# Substitutions in a minibinder against catabolite control protein A

Catabolite control protein A is a bacterial transcriptional regulator of carbon metabolism. The site considered here comprises a β-strand, the helix beside it and the surrounding loops.

Target sequence: MAGPARLSGADAAGREPAREPAGRATIHDVASAAGVSRQTVTRAMNGMPGISEETKRRVLDAADQLAYRPSRFGRGLVTGGDHQLGLVVDDLRNPWSPELASAVVRVAAARGWNVSLADVGLAADSDRMVQALGAQTDAVIGTLGSRAGEWIARLGSVPVVELDPHGEPVRAAVLLDPSDAIDALADHLRAAGVTHPVVLDAAVAAGPSARATSLVRAFEARGMDVSVVRASAPTAEAAAEATERIVARPRTADAIVAFNDVCALGVLSACRRAGVDVPGDVRVVGIDGLSLGRLLAPTLTTLAVDLDELARHALDLAVAMIAGDLPRSGPEVVRTVRHQLVVRESA

Starting binder, 94 residues: DDDDDELFLYLMVLLLLVEEFEENGSIRFIFMFDFSSKIKKFSKKFKSELIKIMEELGFKPTYHEDDDGTVISFTNDKVEIIFIFNDDDDDDDD

Backbone model:
Amino acid sequence: MAGPARLSGADAAGREPAREPAGRATIHDVASAAGVSRQTVTRAMNGMPGISEETKRRVLDAADQLAYRPSRFGRGLVTGGDHQLGLVVDDLRNPWSPELASAVVRVAAARGWNVSLADVGLAADSDRMVQALGAQTDAVIGTLGSRAGEWIARLGSVPVVELDPHGEPVRAAVLLDPSDAIDALADHLRAAGVTHPVVLDAAVAAGPSARATSLVRAFEARGMDVSVVRASAPTAEAAAEATERIVARPRTADAIVAFNDVCALGVLSACRRAGVDVPGDVRVVGIDGLSLGRLLAPTLTTLAVDLDELARHALDLAVAMIAGDLPRSGPEVVRTVRHQLVVRESA
Amino acid sequence: DDDDDELFLYLMVLLLLVEEFEENGSIRFIFMFDFSSKIKKFSKKFKSELIKIMEELGFKPTYHEDDDGTVISFTNDKVEIIFIFNDDDDDDDD
Repeated sequence: MAGPARLSGADAAGREPAREPAGRATIHDVASAAGVSRQTVTRAMNGMPGISEETKRRVLDAADQLAYRPSRFGRGLVTGGDHQLGLVVDDLRNPWSPELASAVVRVAAARGWNVSLADVGLAADSDRMVQALGAQTDAVIGTLGSRAGEWIARLGSVPVVELDPHGEPVRAAVLLDPSDAIDALADHLRAAGVTHPVVLDAAVAAGPSARATSLVRAFEARGMDVSVVRASAPTAEAAAEATERIVARPRTADAIVAFNDVCALGVLSACRRAGVDVPGDVRVVGIDGLSLGRLLAPTLTTLAVDLDELARHALDLAVAMIAGDLPRSGPEVVRTVRHQLVVRESA
Repeated sequence: DDDDDELFLYLMVLLLLVEEFEENGSIRFIFMFDFSSKIKKFSKKFKSELIKIMEELGFKPTYHEDDDGTVISFTNDKVEIIFIFNDDDDDDDD
């Protein structure tokens, strides 16, 4: 009998920790019932070489007995490799998503892993897309947002690592912690003579964001007269609209800390349209450290995330959970990536 | 129009990402998208333009139909891109 880490264990299907009856068997259930790996089930069901006729028959019989139906998202996929990582992103049009995807691909490639990316931002049925992704991969990572609990429950025994989770991690996660970078930013702005910073938050929830709260506290602790303005959305356009009000005469603001780098693009655009000099009249700061910030004029000061570090932590956790070296939830499977202040021309 | 601008932006981001992934060597990347029903007009126009552009770029389409709708895969030597279109998208103006 294989240990718990072999989800295809010696027992009949369903020997893993209790799984909510979903009404549908997964490829992992077929693998368990047939006593083979997920890769072997995929190869057998797609008629690929390297599978004995006896093994193929066992797989097909198990699939029939379980009434297994491959999802439309996984039918016809050619994985090619031994290891498949699922990556969930919310919307590739948000510049964060492709940069994250790029980092994940680089890290996965260096370790011989393939990547299957699911963009759920415009999905008609994101639940089925995420479930299908998990059924065809050995682990799932991604930005799961407010639906993380529901999706993770549907993924059952497949290891899942949340990236920058909405709230408390459901299971495994890599957290982003801006606290040290916020303190460094507050020191930097104070040393530059800033006295009236504006925290430009975004309306993504009913109350202030955690980052806005932390920024306000850090600025107040250093004697700055901070105010908060909320953009109607975390978009460059909404940030530009909010900035027009912030920089209107009479202007008291001498710095704007944008909700993120994308919003900072809107801030810079609005400042340019208003004839406001950055950094001379108003300093501008973003958050994320996206590559676009290096190409702007002025180049964007930001609280940067090392996305390769984020991806390495996520893949390390996934690999360890697959091998049974770490549990599927709890503090042992939570990692933290800290932002770093990167000073450029805008602040 | 705004829907056309979003379609174009999304396609440009996708193609730039595909080019970057191809430069990372021989690893096959599989993208899964479902535009089928969130915005009927957007999905239908995106499907039409996507097929045209992807074929011009040398990707070979593969079509699969099942109970849940039409799946179109675009493949070259290194990348497979999978789009899923709900059957209702084919009936979009009704």

The binder lays its first helix against the target's helix and loops, and pairs its first strand with the target's strand. All structures and effects are computed rather than measured. Every substitution is in the binder, and each variant is compared with the reference, the best design up to that point.

## Asparagine 24 to leucine

This substitution is predicted to stabilize the complex and becomes the reference. Both side chains pack from the binder's helix against target Val105, but nonpolar leucine probably suits that surface better than an amide does. The pose also shifts, so the benefit may not be entirely local.

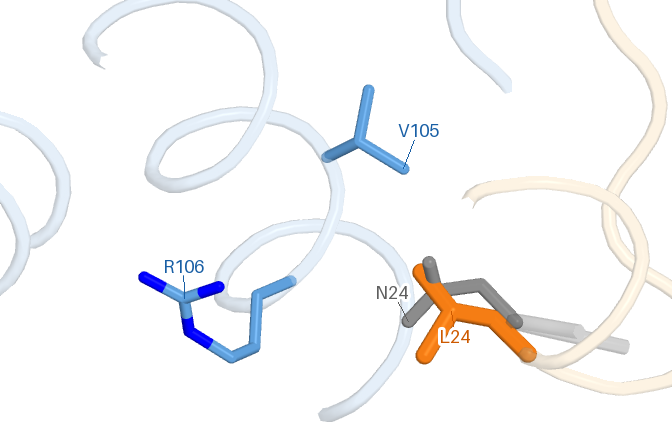
Asparagine 24 (gray, old binder overlaid on the new pose) to leucine (orange), with target Val105 and Arg106 (blue). These views use one predicted model apiece and draw its polar contacts as dashes; only those that persist from model to model count as bonds in the text.

## Tyrosine 63 to tryptophan, glutamate 80 to tryptophan

Together these are predicted to destabilize the complex. In the binder's fourth strand, Trp80 packs against target Gly76, Leu77 and Val78 but gives up glutamate's hydrogen bond to the Gly76 backbone. Trp63, in the second strand, has no lasting contact. The pose moves, and binder Asp68 loses its salt bridge to target Arg128.

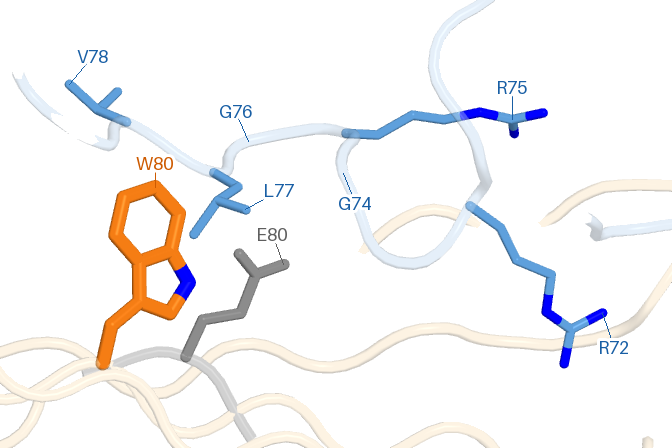
Glutamate 80 to tryptophan, with target Gly76, Leu77 and Val78.

## Glutamate 19 to arginine, arginine 28 to asparagine

Predicted stability is essentially unchanged, and the reference stays. Helix position 19 has no persistent contact with either charge. In the first strand, Asn28 packs on target Leu77 instead of Thr79 and keeps the backbone hydrogen bonds to Asn114 and Val115, which may explain the tolerance.

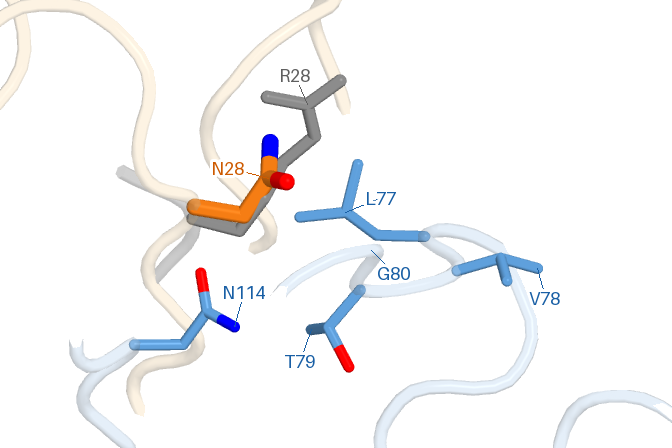
Arginine 28 to asparagine, with target Leu77, Thr79 and Asn114.

## Aspartate 4 to glutamate, isoleucine 30 to threonine, serine 37 to lysine

This variant also leaves predicted stability about level and is not kept. Thr30, β-branched like isoleucine, retains the strand pairing with target Val115 and Leu117 and the packing on Ser116. Loop position 37 still touches target Ala124, while helix position 4 remains unengaged.

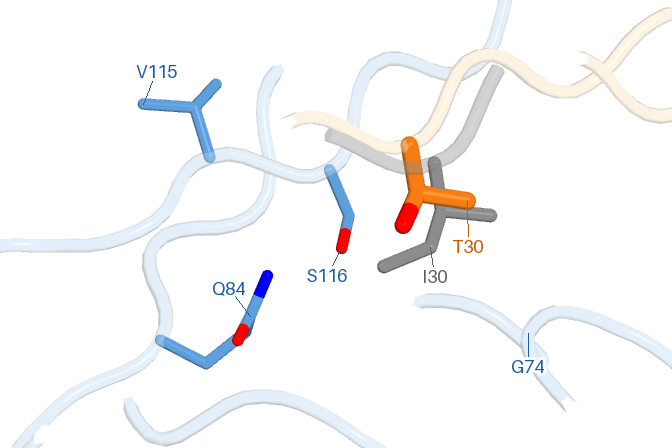
Isoleucine 30 to threonine, with target Val115 and Ser116.

## Glutamate 20 to histidine, phenylalanine 21 to leucine, threonine 62 to serine

The combination is predicted to destabilize the complex. Binder Glu20 hydrogen-bonds to target Ser102 and forms a salt bridge with Arg106, whereas histidine, lacking the negative charge, only grazes them. Its neighbor Leu21 keeps target Val105 but loses Ala101 and Ser102. Position 62 is peripheral. The lost salt bridge is a plausible cause, though not an isolated one.

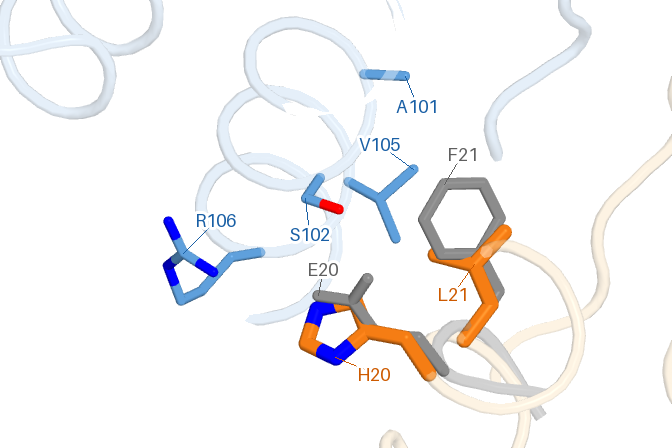
Glutamate 20 to histidine and phenylalanine 21 to leucine, with target Ala101, Ser102, Val105 and Arg106.

## Leucine 14 to alanine, glutamate 20 to histidine, aspartate 66 to lysine

These are predicted to destabilize the complex severely, leaving no reliable binding pose. The carboxylate facing target Arg106 is again removed. Neither Leu14 in the binder's helix nor Asp66 in its second strand has a steady contact in the reference, so contacts alone do not explain so large an effect.

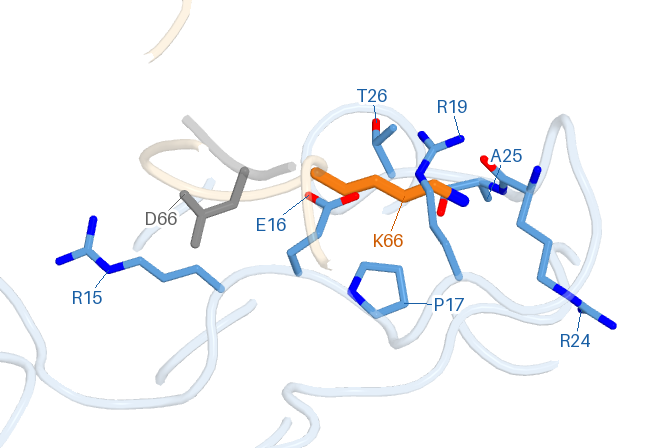
Aspartate 66 to lysine, overlaid on the reference pose, with target Arg19 and Arg24.

## Arginine 28 to threonine, isoleucine 39 to lysine, aspartate 68 to phenylalanine

The set is predicted to stabilize the complex, and all three carry forward. Binder loop residue Asp68 forms a salt bridge with target Arg128 but lies near the like-charged Asp125. Phenylalanine packs against Arg128 and Met129 and hydrogen-bonds to Arg128 through its backbone. Thr28 touches the target only lightly, and Lys39 has no steady contact. Trading repulsion for packing may help, but no single substitution can be credited.

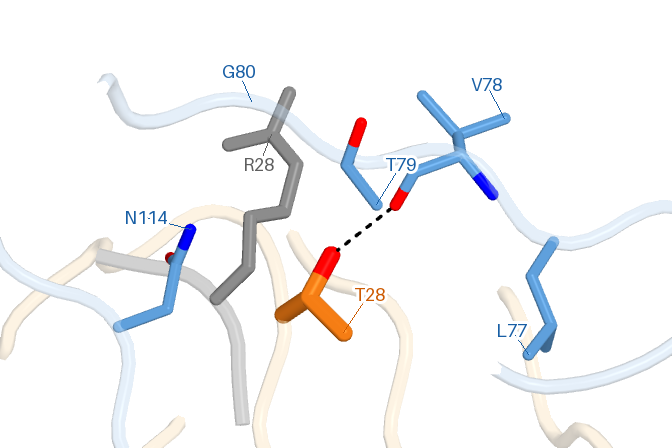
Arginine 28 to threonine, with target Val78, Thr79 and Asn114.

## Isoleucine 30 to phenylalanine, histidine 64 to methionine, asparagine 86 to aspartate

Here the prediction is a destabilized complex. Phe30 preserves isoleucine's contacts, and Met64 in the second strand gains packing on target Arg72. Asp86 in the fourth strand, however, loses asparagine's hydrogen bond to target Arg128. The pose shifts, and binder Met32 leaves target Ala118. These losses may outweigh the gains.

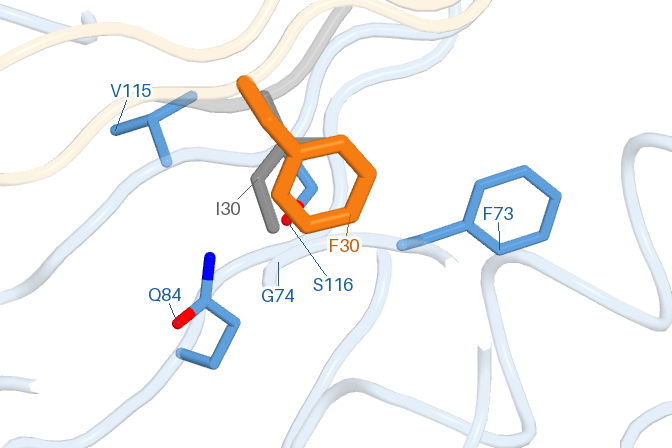
Isoleucine 30 to phenylalanine, with target Phe73, Val115 and Ser116.

## Glutamate 6 to methionine, leucine 14 to phenylalanine, phenylalanine 31 to arginine

This variant is predicted to destabilize the complex greatly, and no dependable pose emerges. Methionine cannot reproduce the salt bridge from the binder's helix to target Arg93. Arg31 brings charge to a strand position that packs on target Leu117, and Phe14 adds bulk near target Leu92. Any of these could contribute.

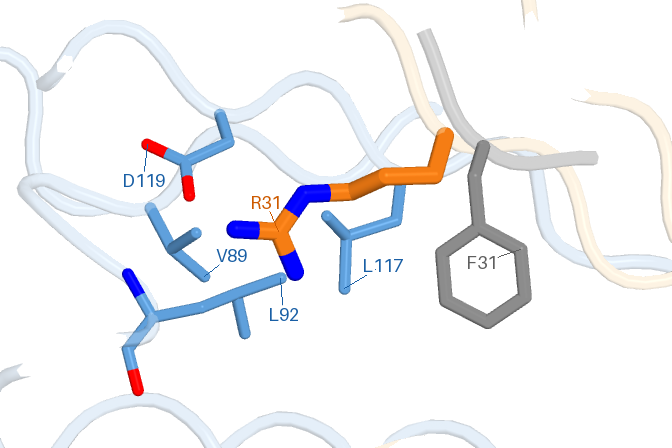
Phenylalanine 31 to arginine, overlaid on the reference pose, with target Leu92, Leu117 and Asp119.

## Phenylalanine 21 to valine, isoleucine 30 to threonine

The pair is predicted to destabilize the complex. Val21 still meets target Val105, and Thr30 keeps its backbone bonds but loses isoleucine's packing on target Phe73. That contact is absent from the earlier reference that tolerates threonine, which may account for the difference.

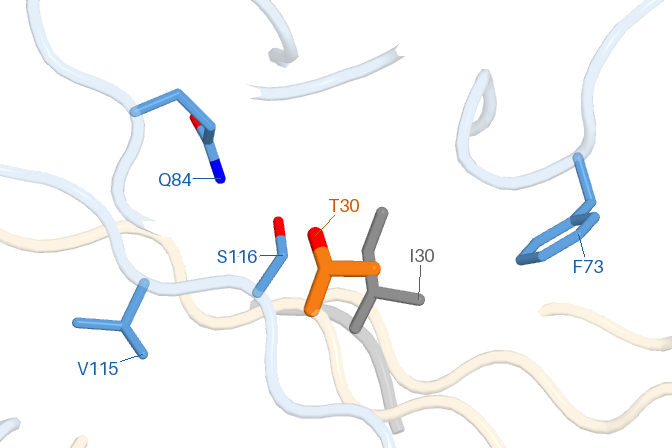
Isoleucine 30 to threonine, with target Phe73, Val115 and Ser116.

## Phenylalanine 21 to valine, threonine 28 to asparagine

Destabilization is predicted for this pair too. Val21 retains its contact with target Val105, and Asn28 makes backbone hydrogen bonds to target Asn114 and Val115 in a shifted pose. The contacts offer no clear explanation.

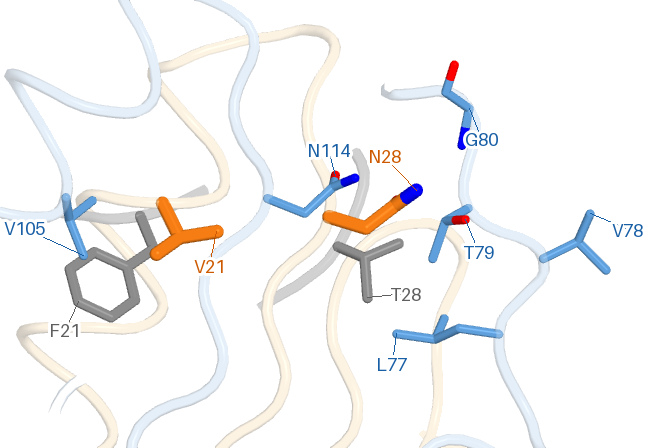
Phenylalanine 21 to valine and threonine 28 to asparagine, with target Thr79, Val105 and Asn114.

## Valine 13 to isoleucine, phenylalanine 21 to valine

These substitutions are predicted to stabilize the complex and form the new reference. In the binder's helix, the longer Ile13 keeps target Leu92 and Pro98 and also reaches Arg93. Val21 only brushes target Val105, while binder Leu17 gains Ala101 and Ser102. Because Leu17 gains these in the other Val21 variants too, Ile13 is the likelier source of the benefit, although it is never tested alone.

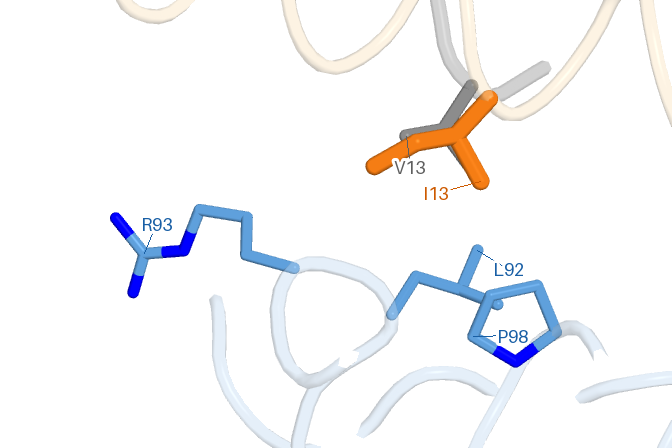
Valine 13 to isoleucine, with target Leu92, Arg93 and Pro98.

## Threonine 28 to asparagine, methionine 32 to histidine, serine 37 to lysine

A large destabilization of the complex is predicted. In the binder's first strand, Met32 packs on target Ala118, Ala132 and Leu133. Histidine turns to Phe73 and Met129 instead and loses the backbone bond to Asp119. Asn28 preserves its strand pairing and Lys37 packs on target Ala124, so position 32 shows the clearest disruption.

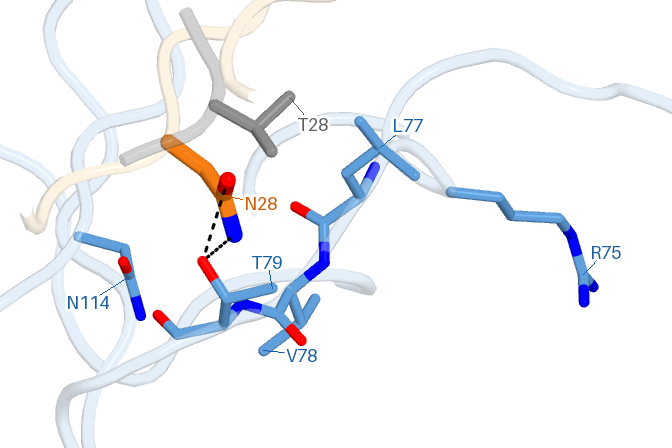
Threonine 28 to asparagine, with target Val78, Thr79 and Asn114.

## Leucine 17 to isoleucine, phenylalanine 31 to leucine, aspartate 94 to glutamate

The variant is predicted to destabilize the complex. Binder Leu17 spans target Pro98, Ala101 and Ser102, whereas isoleucine, branching nearer the backbone, reaches only Pro98. Leu31 and the terminal Glu94 lose faint contacts with target Leu117 and Ser37, respectively. Poorer packing along the helix probably contributes.

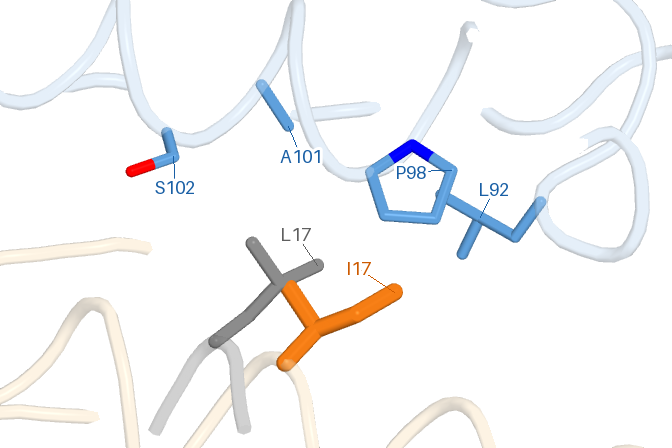
Leucine 17 to isoleucine, with target Pro98, Ala101 and Ser102.

## Methionine 32 to histidine

On its own, this substitution is predicted to destabilize the complex. His32 packs only on target Met129, abandoning Ala118, Ala132 and Leu133, and the backbone bonds to Leu117 and Asp119 disappear as the pose shifts. A rigid, polar ring apparently cannot replace flexible methionine in this nonpolar patch.

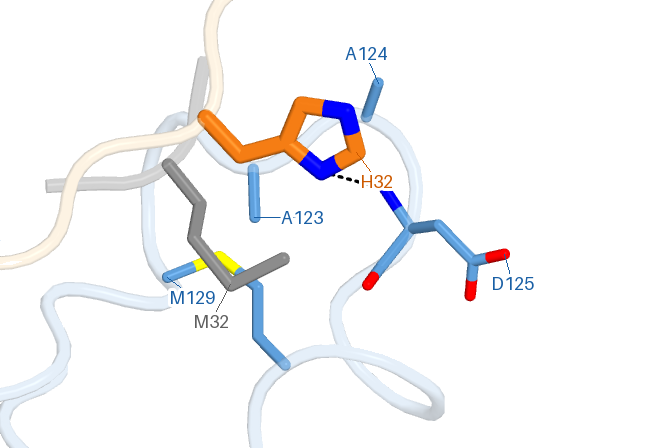
Methionine 32 to histidine, with the old binder overlaid on the new pose, and target Ala124, Asp125 and Met129.

## The resulting design

The best design is the variant that introduces Ile13 and Val21, and it also carries Leu24, Thr28, Lys39 and Phe68. It is predicted to form a much more stable complex than the starting binder, with a confidently modelled interface.

Final sequence: DDDDDELFLYLMILLLLVEEVEELGSITFIFMFDFSSKKKKFSKKFKSELIKIMEELGFKPTYHEDDFGTVISFTNDKVEIIFIFNDDDDDDDD

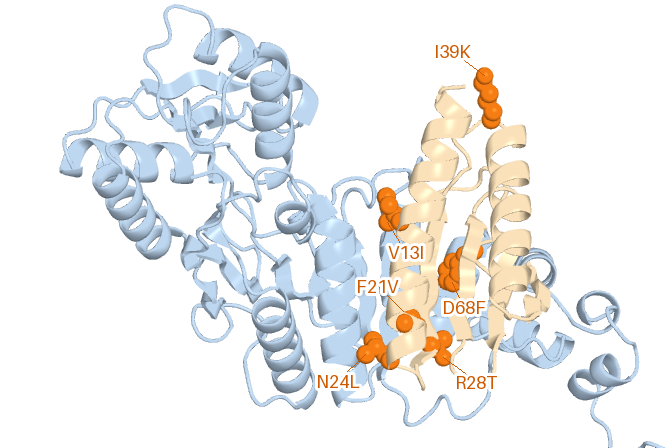
The final complex, with the target pale blue, the binder pale orange and the substituted side chains as orange spheres.

## What the target asks of a binder

The predictions favor an aliphatic face on the binder's helix: Ile13 against target Leu92, Arg93 and Pro98, Leu17 against Pro98, Ala101 and Ser102, and Leu24 against Val105 and Ala109. Position 21 need not be aromatic when Ile13 is present. Binder Glu6 and Glu20 supply carboxylates for target Arg93 and Arg106.

Along the binder's first strand, the predictions favor unbroken backbone pairing with the target from Asn114 to Asp119, with Ile30 against Phe73 and Met32 against Ala118, Ala132 and Leu133. Binder Phe68 adds nonpolar contact with target Ala132.

Histidine at binder position 32 is the clearest thing to avoid. Removing either of those helix carboxylates, replacing Leu17 or putting charge at position 31 also appears unfavorable, although that evidence comes only from combined substitutions.